Engineer: The target is the low molecular weight protein arginine phosphatase from a Clostridia bacterium.

Target sequence: MKRILIVCTGNTCRSPMAGALAAKLAGEEFGREVEIKTAGIAAFPGAPASPQAVTVMEEKGLDLAEHAAQPVSLELVEWAELILTMTAGHKQVMLGQFPQAGQKLFTLGEYAGNPAPQEIPDPFGGTVEDYRRTAQVLEEALRGVLAVLSKEN

Starting binder: SFEEALNKYEKEHVEEVKRQLKENPEKAQELKGILELIEIVAEHYRKRAKGLDDKEKEKLRKFFEEYHFKNIREQLEKLQ

In silico complex, binder last:
């Protein structure tokens, strides 16, 4: 079971949705289990998932009601076999703070092998529709990630 | 105040990064990572503070000063 850390800014919008979507897609479309943790480089510890993220995930049968934000930590970085970020900016921060993690650290698009990878839009402060659009982008990017992981075994 | 803490965070740390870039240009990748972190944290916390009352802003300020100020200072000290 691959240990995956998914990182965004606050750990209340993009990474909680990405974590739930990745676990669902891995089981349903790729027939495998993954172990997922999420974190934020600017997280306020204990913050709940944004209401819009909870709503959009509920529409897909996924439950974020108990999510609690956590900062990125050395313990999480060491636990992870793969670290996935929403943007190149997140990756740059992670490389500066955890240079030893560089070989397992990618944006979603980089890991998927996209020649012009899209960064995941930040819906924070936006509407439910903004979150739905971000969730669609995440699903597409995560399918690409999971396809690569499936080839590894 | 929360706004004063945030402005101090940005101003002091950006100035220190610029000073270290001049003294240690070989550490540019690490220092640029710190600049990106400063920008991301400041923007995120400005957004989080919108609509909060003074009590909630004070909780945010205390965490920001105890964690993010400390984190940035520690990273900058390690690079000297």
């Amino acid at each position: 079971m691959k240990r995956i850390l998914i990182v965004c800014t606050g750990n209340t919008c993009r990474s909680p949705m990405a974590g739930a979507l990745a676990a669902k897609l891995a089981g349903e479309e790729f027939g495998r289990e993954v172990e997922i943790k999420t974190a934020g480089i600017a997280a306020f510890p204990g913050a709940p998932a944004s209401p819009q993220a909870v709503t959009v995930m509920e529409e897909k049968g996924l439950d974020l009601a108990e999510h609690a934000a956590q900062p990125v930590s050395l313990e999480l970085v060491e636990w992870a076999e793969l670290i996935l970020t929403m943007t190149a900016g997140h990756k740059q921060v992670m490389l500066g703070q955890f240079p030893q993690a560089g070989q397992k650290l990618f944006t979603l698009g980089e890991y998927a092998g996209n020649p012009a990878p899209q960064e995941i839009p930040d819906p924070f402060g936006g509407t439910v529709e903004d979150y739905r659009r971000t969730a669609q982008v995440l699903e597409e990017a995560l399918r690409g990630v999971l396809a690569v992981l499936s080839k590894e075994n | 105040s929360f706004e004063e803490a945030l402005n101090k965070y940005e101003k002091e740390h950006v100035e220190e990064v610029k000073r270290q870039l001049k003294e240690n240009p070989e550490k540019a990748q690490e220092l640029k990572g710190i600049l990106e972190l400063i920008e991301i944290v400041a923007e995120h916390y400005r957004k989080r503070a919108k609509g909060l009352d003074d009590k909630e802003k004070e909780k945010l300020r205390k965490f920001f000063e105890e964690y993010h100020f400390k984190n940035i200072r520690e990273q900058l000290e390690k690079l000297q």

Analyst: Every structure and every effect on binding here is computed rather than measured.

Engineer: What happens to binding if we go with L37I in the binder's second helix?

Analyst: It is predicted to get much weaker. L37 rests against the target's V93, while with isoleucine no reliable bound arrangement emerges. Isoleucine is just as greasy but branches next to the backbone, so the trouble may be shape. The starting binder remains the working design.

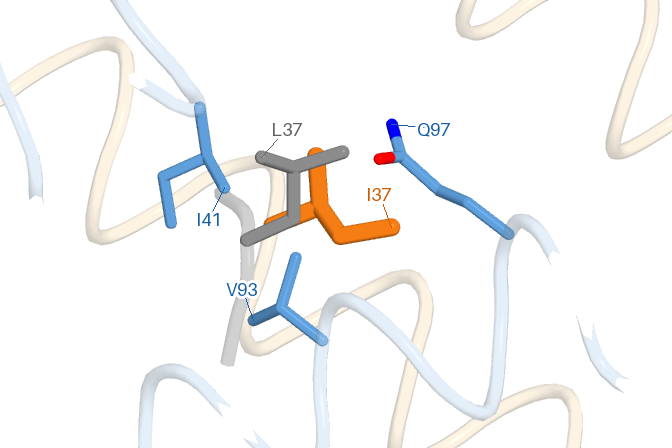
L37I near the target's I41, V93 and Q97, with the old side chain gray, the new one orange and target residues blue. In every panel, a dashed line is a polar contact in that particular model; some don't hold up in repeat predictions, and the text doesn't count them.

Engineer: In what direction, if any, would K47L, in the same helix, move binding?

Analyst: The prediction stays put. Lysine and leucine both lie against the target's F124, suggesting that either hydrocarbon chain can cover that ring. The binder's I40 loses touch with the target's I41. We keep K47.

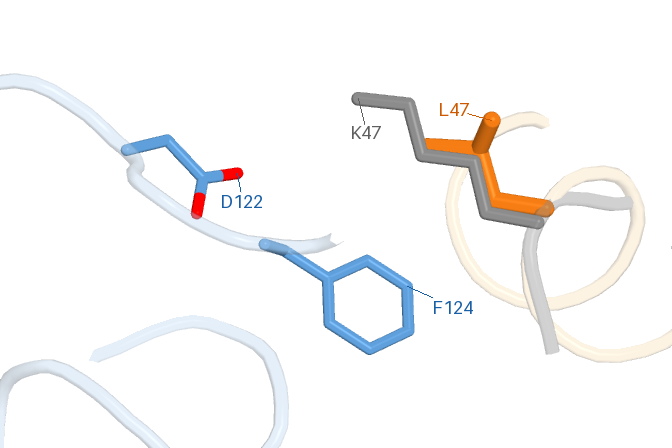
K47L beside the target's D122 and F124.

Engineer: Does F63M, in the third helix, make this a weaker binder?

Analyst: Not weaker, just equivalent in the prediction. Phenylalanine contacts the target's F44 and P45, methionine only F44. The binder gains contacts with the target's G89 and Q92 but loses some with A42, including a hydrogen bond from its Y45. These shifts may cancel, and F63 stays.

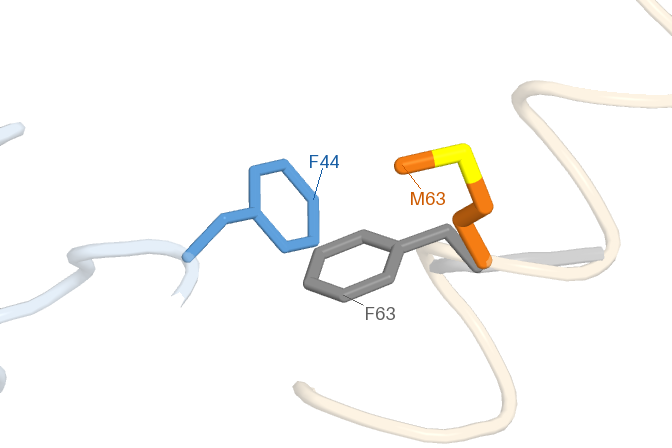
F63M by the target's F44, with the old binder laid onto the new pose.

Engineer: Is binding worse or better with R48V and Q75N together?

Analyst: Neither; predicted binding is about unchanged. R48, in the second helix, reaches the target's F44 and F124, whereas the short valine only grazes F124. In the third helix, N75 meets the target's Q97 as glutamine does. Neither mutation is adopted.

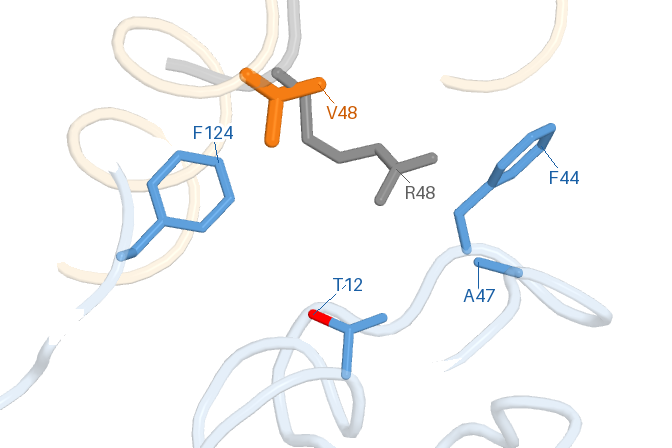
R48V among the target's T12, F44, A47 and F124.

Engineer: Is R48M harmful or helpful?

Analyst: Helpful, according to the prediction. Methionine holds on to the target's F44, though it loosens against F124. The binder's H44 picks up the target's G10, while its I40 and H68 lose contacts. Methionine offers reach without charge, which plausibly suits these aromatic rings better than charged arginine or short valine. R48M enters the working design.

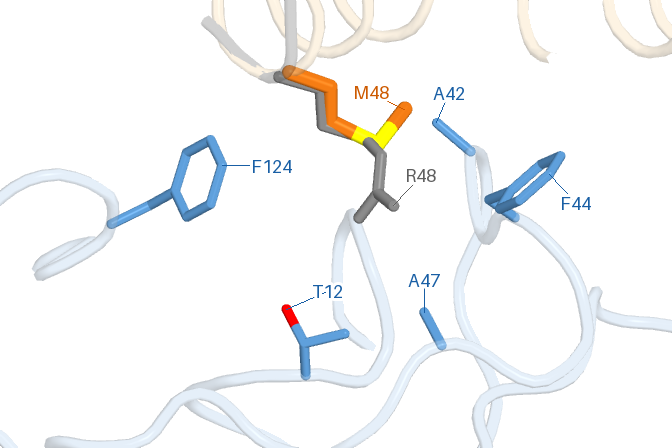
R48M among the target's T12, A42, F44, A47 and F124.

Engineer: What happens if we add Q29I and Y45M, both in the second helix?

Analyst: Predicted binding improves. Q29 only brushes the target's L95 and G96, while isoleucine settles against L95, a natural hydrophobic partner. Y45 contacts the target's A42 and hydrogen-bonds to its backbone, but M45 has no stable partner on the target.

The binder's H68 now bonds to that backbone instead, K47 forms a salt bridge with the target's D122, and I40 regains the target's I41. The binder's H44 and L60 lose some packing. Both mutations carry forward, and neither can be credited alone.

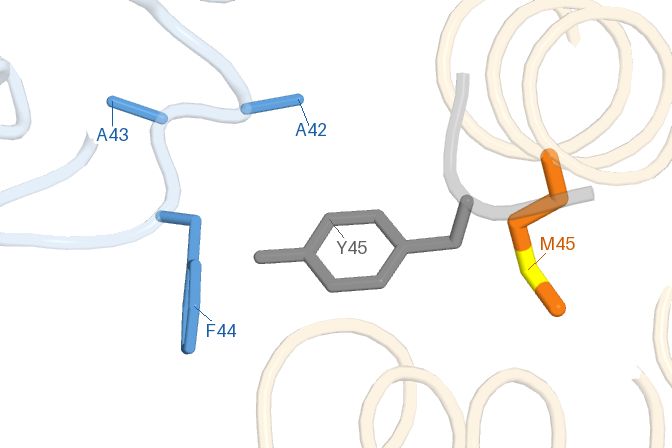
Y45M near the target's A42, A43 and F44.

Engineer: Which way, if any, do E30Q and E36L move binding?

Analyst: Neither way, as modelled. Both remove a negative charge from the second helix. Q30 sits more closely against the target's G96 than glutamate does. E36 spans the target's G89, Q92 and V93, while leucine keeps only Q92. We pass over the pair.

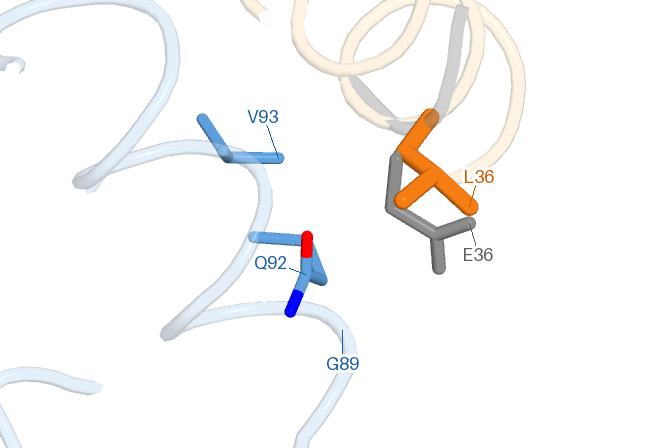
E36L facing the target's G89, Q92 and V93.

Engineer: Could you tell me whether M48E with H68V makes a weaker binder?

Analyst: Yes, a weaker one is predicted. E48 touches the target's F124 as methionine does at this stage, but puts a negative charge beside a nonpolar ring. In the third helix, valine loses histidine's packing and backbone hydrogen bond with the target's A42. Either could be responsible, so M48 and H68 both stay.

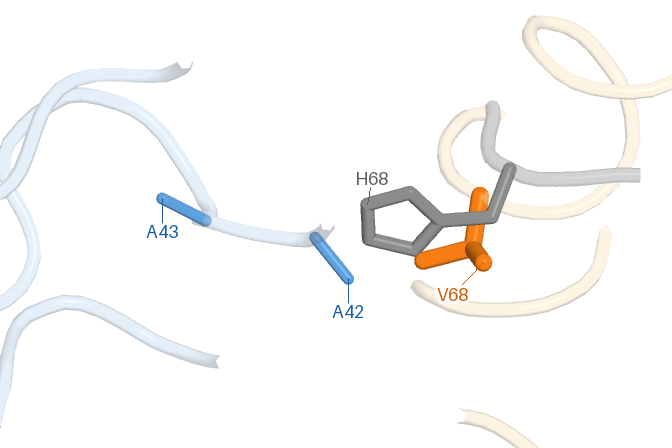
H68V next to the target's A42 and A43.

Engineer: Is binding worse or better with K32E?

Analyst: Neither, by the prediction. Lysine and glutamate alike only skim the target's Q92 from the second helix, so the position is probably too peripheral for its charge to matter. We keep K32.

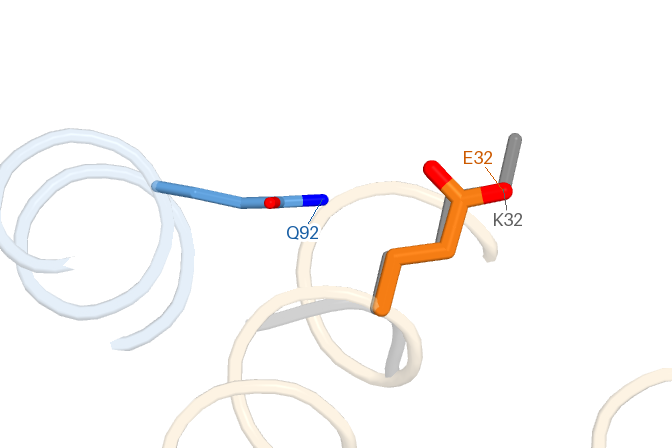
K32E near the target's Q92.

Engineer: Is E36A harmful or helpful?

Analyst: The computed effect is helpful. Alanine retains the target's Q92 and gives up glutamate's contacts with G89 and V93, so added packing doesn't explain it. Alanine favors helices, and shedding the acid may help, although leucine brings no gain when paired with E30Q. E36A joins the working design.

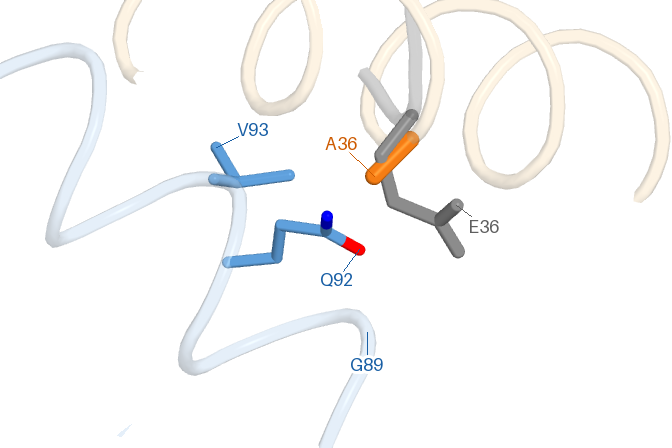
E36A facing the target's G89, Q92 and V93.

Engineer: What happens to binding with M45F?

Analyst: It is expected to weaken. Neither side chain holds a lasting contact with the target, but the binder's F64 and H68 both lose the target's F44. The rigid ring may disturb how the third helix sits. M45 stays.

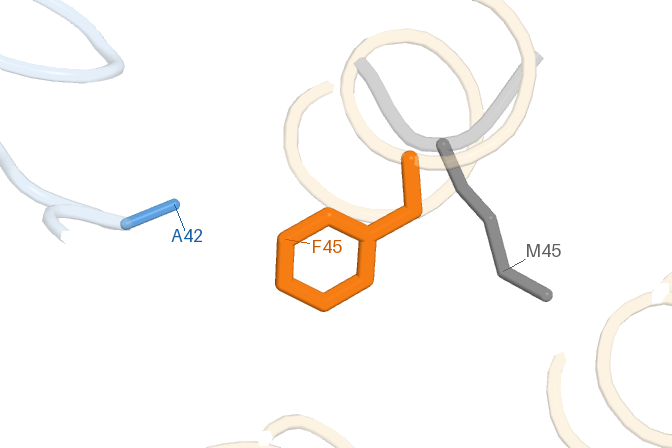
M45F near the target's A42.

Engineer: In what direction would I40A move binding?

Analyst: Sharply downward, in the prediction. From the second helix, I40 nestles among the target's T9, I41, G89 and H90. Alanine hardly reaches T9 and I41, probably leaving a hollow between the proteins. The binder's H68 also loses the target's F44, and new contacts with G10, P45 and Q97 don't compensate. We keep I40.

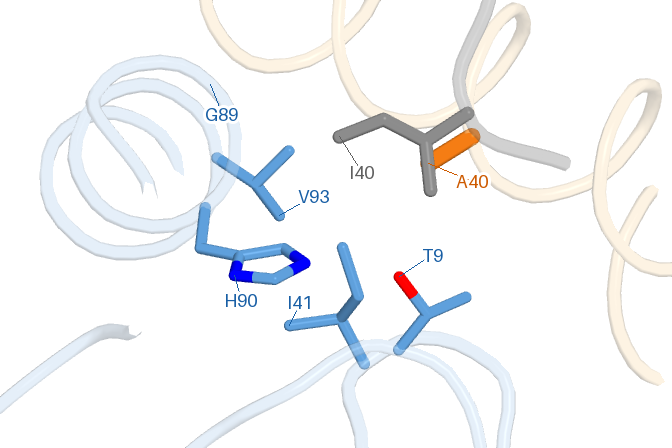
I40A among the target's T9, I41, G89, H90 and V93.

Engineer: Do I34V and H68M together make it a weaker binder?

Analyst: No, the modelled binding is equivalent. Position 34, in the second helix, makes no consistent target contact with either residue. H68 touches the target's A42 and F44, and methionine keeps A42. The binder's F64 loses F44, while its Q75 gains the target's Q97. Histidine seems replaceable, perhaps by something long enough to reach A42, but the working design is unchanged.

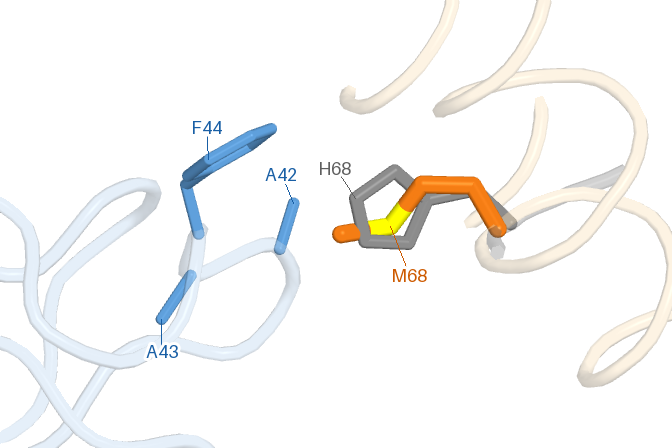
H68M beside the target's A42, A43 and F44.

Engineer: Is binding worse or better with A36K?

Analyst: Neither; the prediction is about level. Lysine extends beyond alanine's contact with the target's Q92 to G89 and V93, as glutamate does. A long side chain evidently fits, so glutamate's drawback is unlikely to be size alone, but the extra contacts buy nothing. A36 stays.

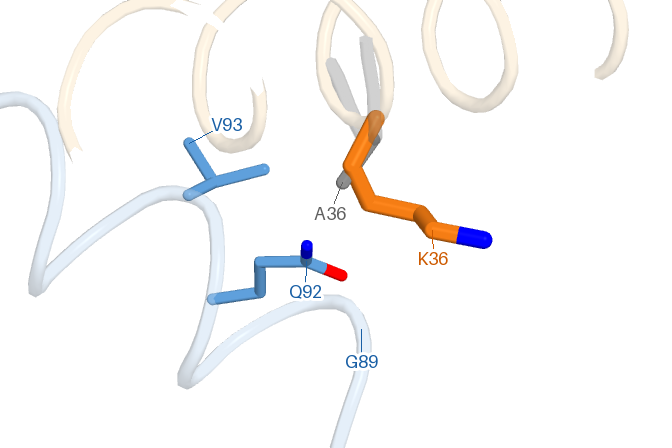
A36K facing the target's G89, Q92 and V93.

Engineer: Are I40P and Y67Q harmful or helpful?

Analyst: Very harmful, as computed. Proline gives up isoleucine's seat among the target's T9, I41, G89 and H90, only glancing off T9, and it tends to disrupt helices. In the third helix, glutamine loses tyrosine's contact with the target's P45. Given the alanine result, losing I40 could be enough, but Y67Q's share is unknown. Both are discarded.

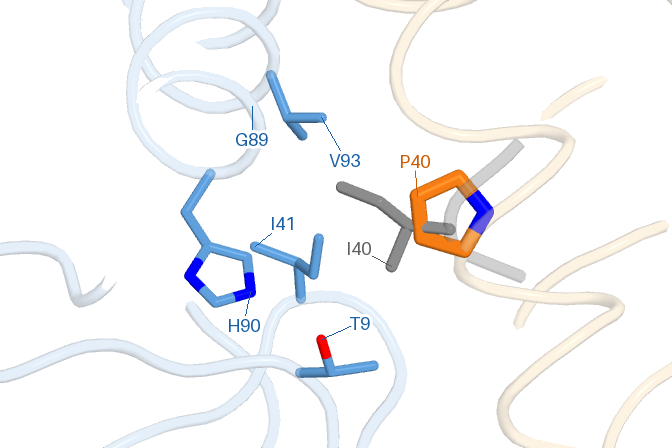
I40P among the target's T9, I41, G89, H90 and V93.

Engineer: What happens if we go with V41T and F63M?

Analyst: Binding is predicted to improve. At the binder's position 41, in the second helix, threonine grazes the target's A42 just as valine does. M63 keeps phenylalanine's contact with the target's F44. The new feature is a hydrogen bond from the binder's H68 to the backbone of the target's A43, which may account for the gain.

F63M alone is neutral on the starting binder, but other positions have changed since, so we can't credit V41T by itself. Both enter the working design.

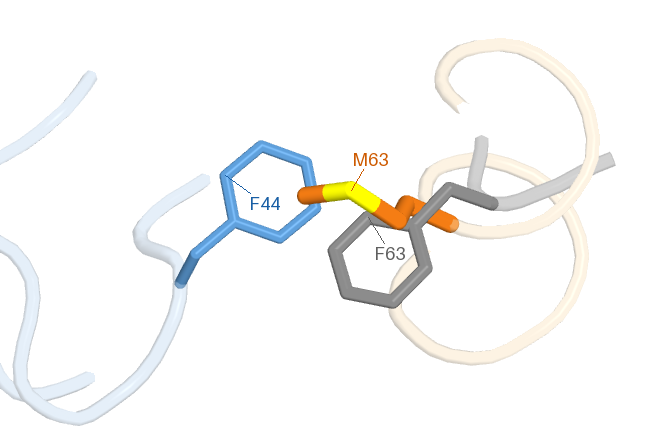
F63M against the target's F44.

Engineer: Which way, if any, would E30Q with L37R move binding?

Analyst: Predicted binding holds steady. Position 30 remains marginal, with glutamine brushing the target's P99 as well as G96. L37 contacts the target's I41 and V93, and arginine keeps V93. Like leucine, arginine is unbranched next to the backbone, which fits the idea that isoleucine's problem is shape. Neither mutation is kept.

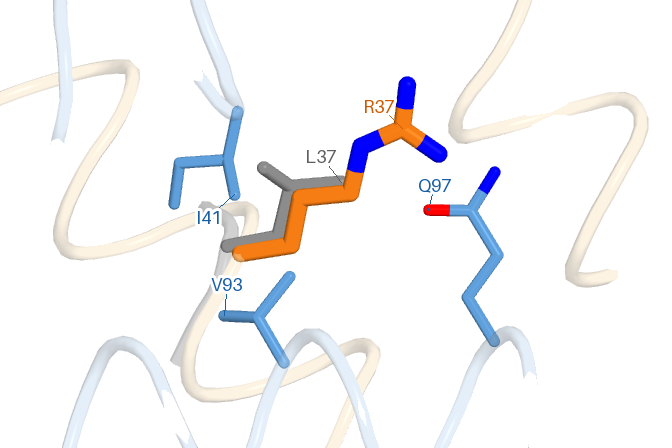
L37R near the target's I41, V93 and Q97.

Engineer: Which design comes out best overall?

Analyst: The one carrying Q29I, E36A, V41T, Y45M, R48M and F63M. It is predicted to bind far better than the starting binder, with a confidently modelled interface.

Final binder: SFEEALNKYEKEHVEEVKRQLKENPEKAIELKGILALIEITAEHMRKMAKGLDDKEKEKLRKMFEEYHFKNIREQLEKLQ

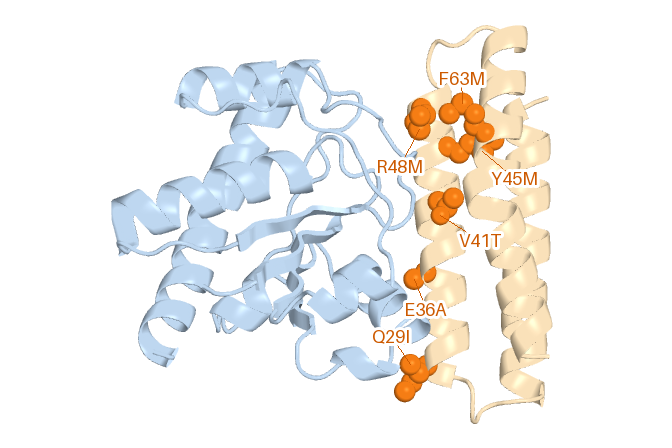
The final complex, with the target pale blue, the binder pale orange and side chains that differ from the start as orange spheres.

Engineer: What does this target want from a binder?

Analyst: The predictions favor a largely hydrophobic face on the binder's second helix. They want a substantial nonpolar side chain at 40, here isoleucine against the target's T9, I41 and G89. At 37 they favor leucine against the target's I41 and V93, though arginine appears tolerated. I29 covers the target's L95, and alanine or lysine serves at 36 beside its Q92.

The target's F44 and F124 favor a long, uncharged side chain at binder position 48, such as methionine. The binder's H44 and K47 also lie against F124, with K47 pairing with the target's D122. From the third helix, M63, F64, Y67 and H68 gather around the target's F44, and H68 hydrogen-bonds to the backbone of its A42 and A43, although methionine seems acceptable at 68.

The predictions argue against shrinking the binder's I40, isoleucine at 37, glutamate at 36 and phenylalanine at 45. They also disfavor two pairs, M48E with H68V and I40P with Y67Q.